# Designing a minibinder against a TFIIB-type zinc ribbon-containing protein

The target is a TFIIB-type zinc ribbon-containing protein.

Target sequence: MGEAYLEVVLLRCPKCKNYIVEPSWLADLEQDIQCARCGKFFNSTRHQVSRRLLKFIVERERIEKVEFA

Starting binder: QSRVDILFARFENMIEKLKNEGSEESKKKYDFATQVYDSLKKNRGKYSEEDFIILLLAIIRIFSHYGGSSYIFRFLLQ

Folding the sequences together gives this model.
Amino acid sequence: MGEAYLEVVLLRCPKCKNYIVEPSWLADLEQDIQCARCGKFFNSTRHQVSRRLLKFIVERERIEKVEFA
Amino acid sequence: QSRVDILFARFENMIEKLKNEGSEESKKKYDFATQVYDSLKKNRGKYSEEDFIILLLAIIRIFSHYGGSSYIFRFLLQ
């Protein structure tokens, strides 16, 4: 066990401008996401501001480190 | 008060909530969250503030009670 990768998308709520992070496989489903801050539902594919790959170092069911790949 | 400080406070509250839930999954999440918290605290200066905010939001998303969090957590453990 060593490395796991998760691509995340940074979303910005169109109403309150709060930032939300979602895995890309959820954000890319063209679904409505609810802002955790203000409750606005918005389309996940239309409000993406950046995309980053995260690398998790995983050993014996523990996450030892999280970094950008 | 910086945005990073606010997010660390949210992370700390989330860790306390996981500690008090008592389920086996919550115990595993608690162990992971505390290890990641210590690592992020120690390495705070290695990233720009904007990059660090993205890391904190991602970790909070993984250990939150929002829909899909258990799938993300189990994916990382495979």
């Amino acid at each position: 066990m060593g490395e796991a990768y998760l691509e995340v998308v940074l979303l910005r709520c169109p109403k309150c401008k709060n930032y939300i992070v979602e895995p890309s496989w959820l954000a890319d489903l063209e679904q409505d996401i609810q802002c955790a801050r203000c409750g606005k539902f918005f389309n996940s594919t239309r409000h993406q501001v950046s995309r980053r790959l995260l690398k998790f170092i995983v050993e014996r069911e523990r996450i030892e480190k999280v970094e950008f790949a | 008060q910086s945005r990073v400080d606010i997010l660390f406070a949210r992370f700390e509250n989330m860790i306390e909530k996981l500690k008090n839930e008592g389920s086996e999954e919550s115990k595993k999440k608690y162990d992971f969250a505390t290890q990641v918290y210590d690592s992020l605290k120690k390495n705070r200066g290695k990233y720009s503030e904007e990059d660090f905010i993205i890391l904190l939001l991602a970790i909070i998303r993984i250990f939150s009670h929002y829909g899909g969090s258990s799938y993300i957590f189990r994916f990382l453990l495979q």

Every structure here, and every gain, loss or tie, is a computational estimate rather than a measurement.

## The target's I63 and V66 region

The first mutant is L77->F, in binder helix 4, where the leucine only grazes target V58. It is strongly favored by the calculation and becomes the running best. The phenylalanine rests against target F56, V58 and I63, so the larger ring probably fills a hydrophobic patch that leucine can hardly reach.

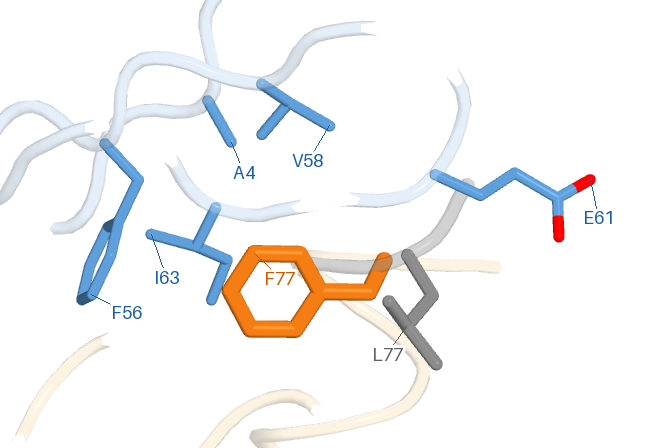
L77->F beside target F56, V58 and I63, with the old side chain gray, the new one orange and target residues blue. In every panel, a dashed line is a polar contact in that particular model; the discussion ignores those that don't recur across predictions.

In helix 2, S39->Y replaces a serine that brushes target E64 and K65. The calculation is indifferent, so serine stays. Tyrosine lies along target I63 through V66 and hydrogen bonds to the V66 backbone, but binder I62, I72 and L76 lose contacts, which may cancel the benefit.

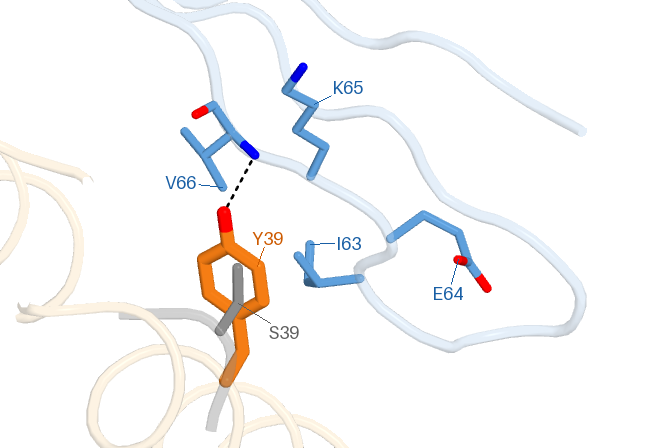
S39->Y with target I63, E64, K65 and V66.

## Helices 3 and 4 against the target's strands

L40->A + D51->V + L76->V changes a helix 2 leucine touching target V66, a helix 3 aspartate that meets F68 and forms a salt bridge with R52, and a helix 4 leucine against A4, L6 and F56. This mutant is strongly disfavored, with no reliable bound structure. It removes a charge pair and shortens both leucines, and any of these could be responsible.

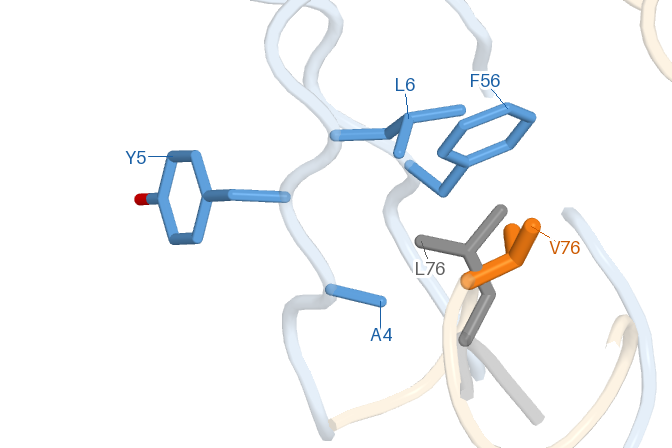
L76->V with target A4, Y5, L6 and F56.

Next is D51->W + A58->M + I72->L. Binder D51 pairs with target R52, A58 in helix 3 lightly touches target V8, V21 and L54, and I72 in helix 4 sits on target P23 and W25. The calculation heavily disfavors it and cannot place the binder with confidence. The salt bridge partner is gone again, and the added bulk may not fit.

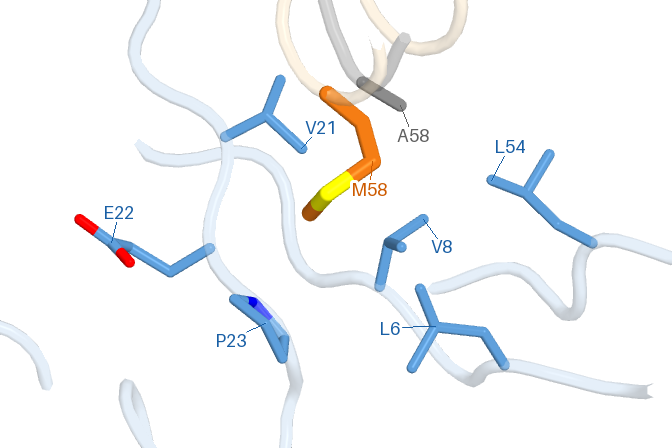
A58->M among target V8, V21, L54 and their neighbors.

L40->K + L55->F + F77->Y alters the contacts with target V66, F68 and the F56/V58/I63 patch, respectively. It is disfavored by a wide margin. Binder F55, in helix 3, reaches target L54, V66 and F68, but neither K40 nor Y77 holds a stable contact. Adding a charge and a hydroxyl at hydrophobic sites plausibly costs more than the new ring supplies.

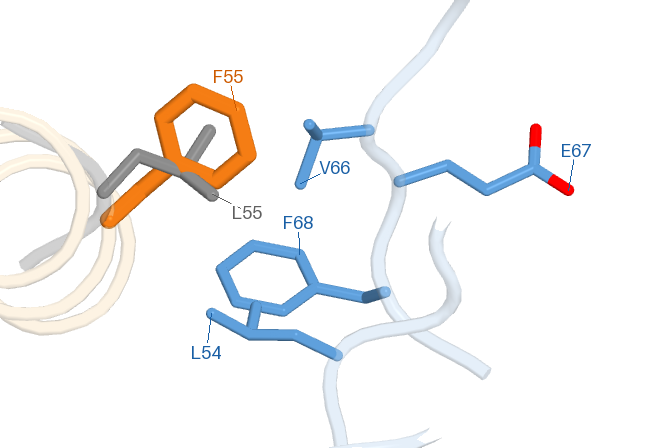
L55->F with target L54, V66, E67 and F68.

I72->F, by itself, replaces the isoleucine on target P23 and W25. The calculation strongly disfavors the swap. The ring leaves those residues for target L6, which binder L76 stops touching, and binder K46 comes close to the like-charged target K65. Phenylalanine seems a poor shape for this spot, displacing useful packing.

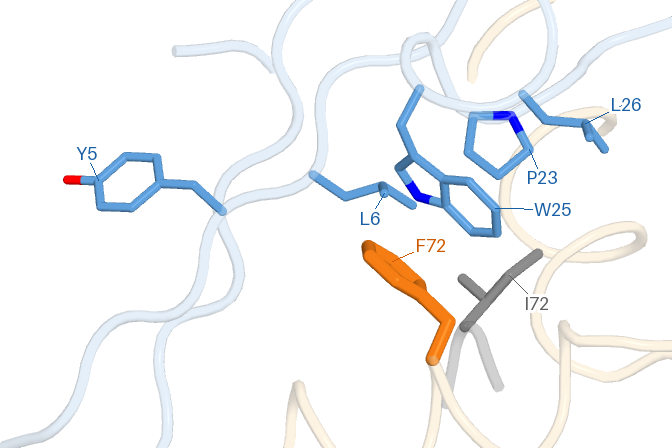
I72->F with target L6, P23 and W25.

In I54->L + L55->M + F75->G, the original helix 3 residues both touch target F68, with I54 also reaching L10, while F75 in helix 4 contacts target L6. The result is sharply disfavored, and no dependable complex emerges. Glycine removes a ring and tends to weaken helices, though the subtler swaps may also matter.

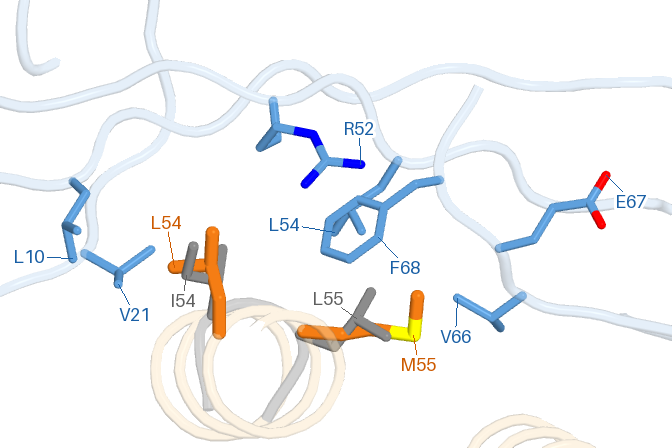
I54->L + L55->M near target L10, L54 and F68.

Y47->L + L55->F + A58->M changes a loop tyrosine and a leucine that both lean on target F68, plus the alanine near target V8, V21 and L54. This too is strongly disfavored, and the binding geometry is uncertain. Both mutants containing A58->M fare badly, which suggests limited room there, although neither isolates it.

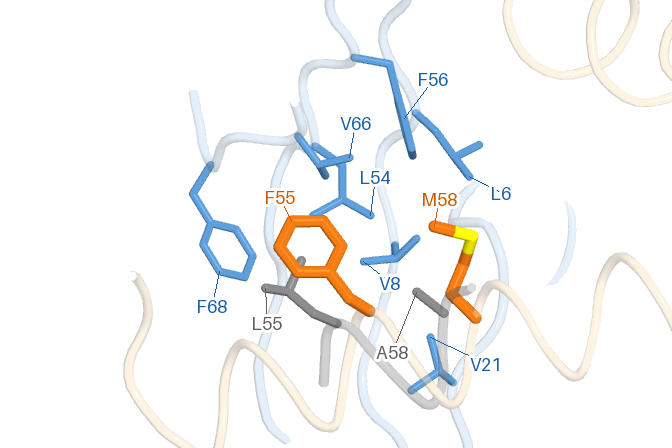
A58->M + L55->F with target V8, V21, L54 and F68.

Q35->R + L55->M + F75->V combines changes at the target F68 and L6 contacts with one in helix 2, where Q35 touches target R62 and hydrogen bonds to the I63 backbone. The calculation heavily disfavors the trio and finds no convincing docking. An arginine beside target R62 could be repelled, but the cause cannot be assigned.

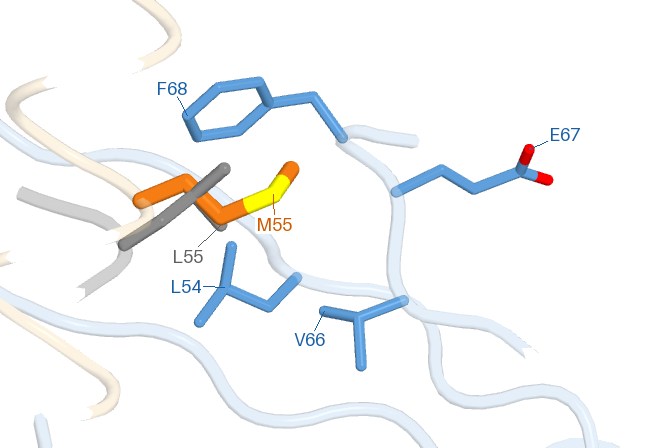
L55->M with target L54, V66, E67 and F68.

## Around target E22, R52 and the E61 loop

R61->N replaces the helix 3 arginine that lies against target E22 and forms a salt bridge with it. It is strongly disfavored by the calculation. Asparagine hydrogen bonds to the target V21 backbone instead, the binder shifts, and its Q35 and V36 lose their hold on target I63. The long, positive side chain probably helps position the whole binder.

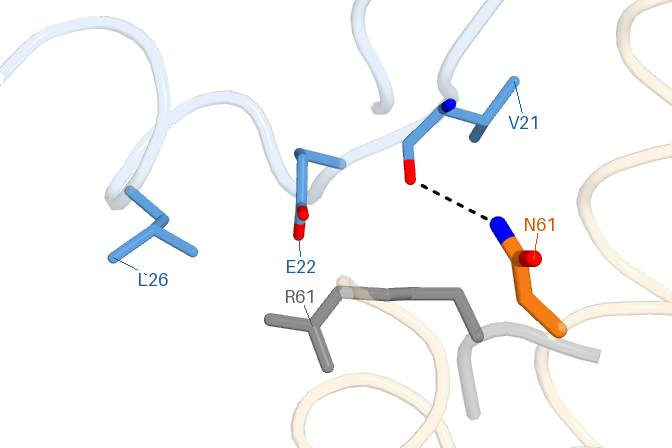
R61->N with target V21, E22 and L26.

F32->L removes a helix 2 ring that contacts target E61 and I63. This one is plainly disfavored, though less severely. Leucine touches target R62 and I63, while binder F77 loses target F56. The smaller side chain may support the neighboring hydrophobic cluster less well.

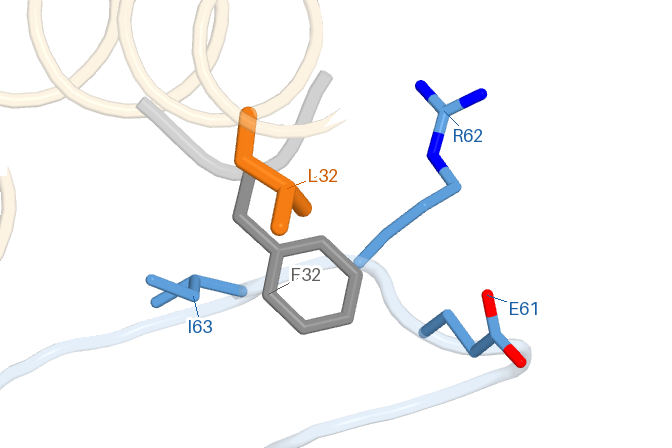
F32->L with target E61, R62 and I63.

Q35->N + S39->Y + D51->E revisits the glutamine bonded to the target I63 backbone, the serine near target E64 and K65, and the aspartate paired with target R52. The calculation favors this mutant, making it the running best. Binder N35 keeps the backbone bond and also packs against I63, Y39 adds a bond to the target V66 backbone, and E51 preserves the salt bridge. Since S39->Y alone is neutral, the gain likely involves the other mutations or their combination.

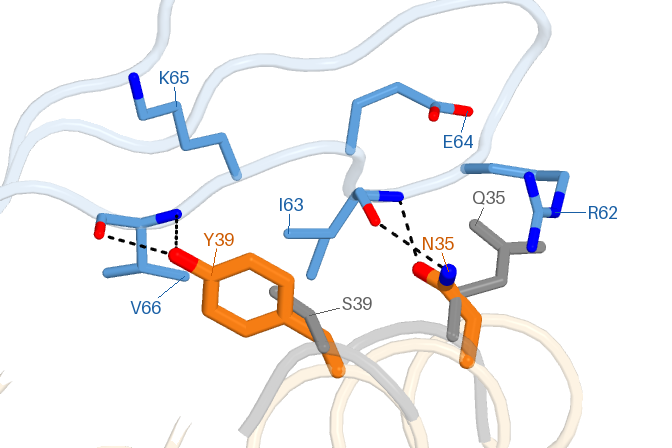
Q35->N + S39->Y along target R62 through V66.

On this background comes Y39->M + E51->D + L55->Y. Binder Y39 bonds to the target V66 backbone, E51 pairs with target R52, and L55 now contacts target L54, V66 and F68. The mutant is strongly disfavored, with no trustworthy model of the complex. Aspartate at 51 serves in earlier designs, so suspicion falls more on the lost tyrosine or the bulky, polar Y55.

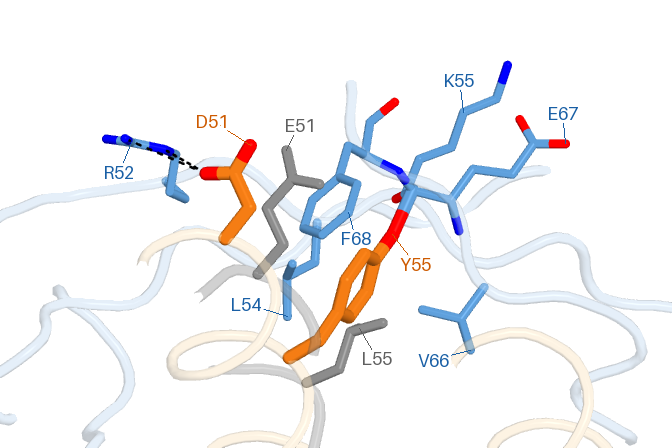
L55->Y + E51->D with target R52, L54, V66 and F68.

## The hydrophobic center and its edges

L55->A + F75->A + F77->L shrinks the leucine on target L54, V66 and F68, the ring now just grazing target Y5, and the ring on target F56, V58 and I63. The calculation disfavors it by a large margin. Binder A55 retains only target F68, A75 skims A4, and L77 leaves the patch for E61. Lost hydrophobic packing is the likely cause, in line with the single mutant at 77.

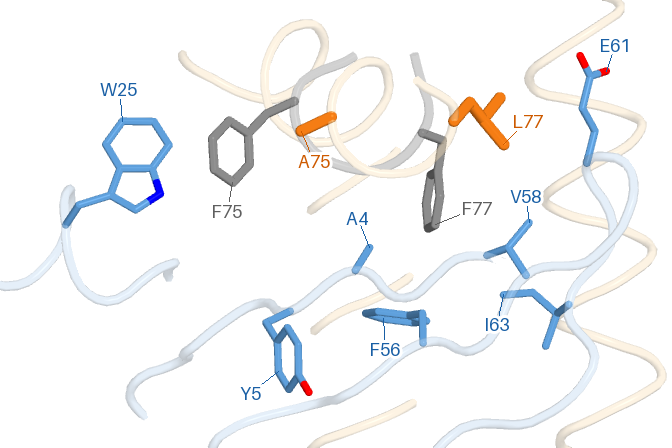
F77->L + F75->A with target A4, Y5, F56, V58 and I63.

In R3->Y + L57->V + R61->H, binder R3 in helix 1 touches target Y19, L57 in helix 3 covers target Y19 and V21, and R61 pairs with target E22. This mutant is also heavily disfavored. Binder Y3 makes no lasting contact, V57 keeps only V21, and H61 offers E22 a hydrogen bond in place of the salt bridge. That echoes R61->N, though the lost Y19 contacts may contribute.

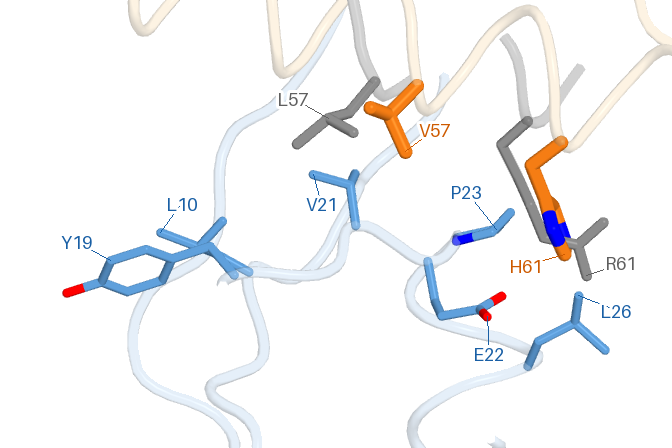
R61->H + L57->V with target Y19, V21 and E22.

D31->R + F32->L + Y47->F starts from a helix 2 aspartate with no stable target contact, a ring now touching target V58 and E61 through I63, and a loop tyrosine that touches target F68 and bonds to the V66 backbone. It is favored by the calculation and becomes the running best. Binder R31 forms a salt bridge and a backbone hydrogen bond with target E61, L32 contacts R62 and I63, and F47 keeps F68 without the hydrogen bond. The new charge pair is a plausible source of the gain, but it is not isolated. F32->L alone is disfavored on the earlier background, so here it is either outweighed or suited to its new neighbors.

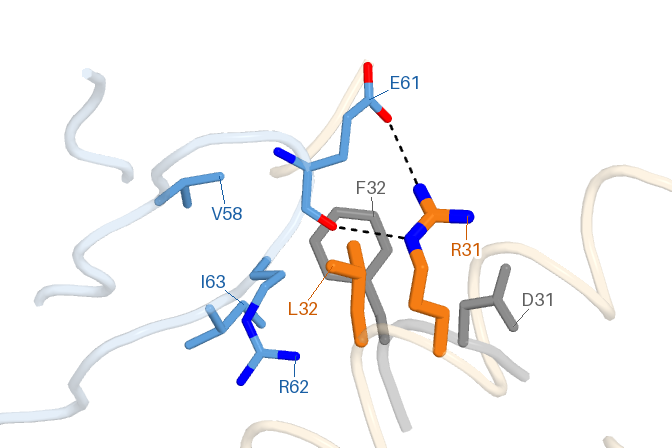
F32->L + D31->R with target V58, E61, R62 and I63.

R3->T replaces the helix 1 arginine resting on target Y19. The calculation shows essentially no preference, and arginine stays. Threonine has no persistent target contact, suggesting that this peripheral interaction adds little.

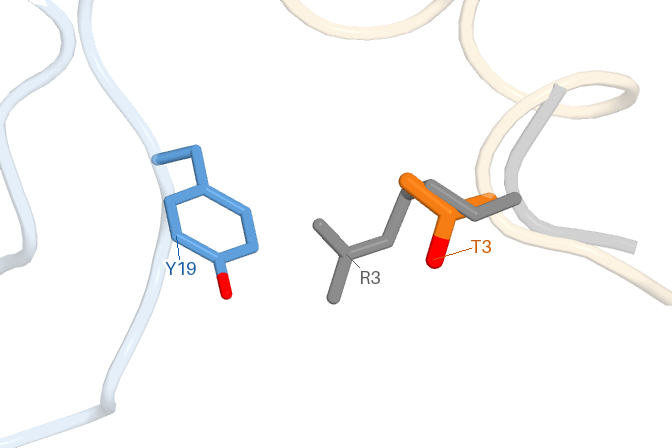
R3->T with target Y19.

## What the target wants from a binder

The best design overall carries D31->R + F32->L + Q35->N + S39->Y + Y47->F + D51->E + L77->F. It is strongly favored over the start, and its interface is predicted with confidence.

Final binder: QSRVDILFARFENMIEKLKNEGSEESKKKYRLATNVYDYLKKNRGKFSEEEFIILLLAIIRIFSHYGGSSYIFRFLFQ

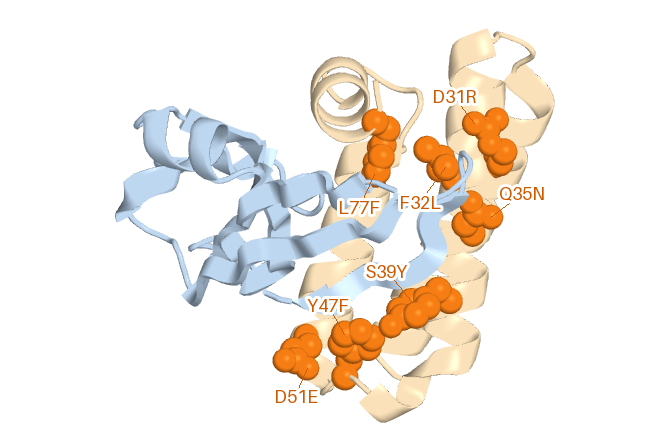
The whole final complex, with the target pale blue, the binder pale orange and side chains that differ from the start as orange spheres.

The predictions favor a broad hydrophobic face bordered by complementary charges. Single mutants give the clearest evidence for phenylalanine at binder 77 against target F56, V58 and I63, isoleucine over phenylalanine at 72 against target P23 and W25, and arginine at 61 opposite target E22.

Combined mutants give softer support for a positive side chain at binder 31 facing target E61, an acid at 51 facing target R52, and N35 and Y39 bonding to the backbone of target I63 and V66. The favored design also keeps nonpolar residues at binder 47, 54 and 55 around target F68, at 57 on target Y19 and V21, and at 62 and 76 on target L6.

The predictions argue against giving up salt bridges, trimming several hydrophobic contacts at once, or making those sites polar. Every mutant that changes binder L55 or enlarges A58 is disfavored, although always alongside other mutations. Extra contacts alone do not guarantee better predicted binding: added bulk seems to help when it fills an open patch and leaves the surrounding packing largely intact.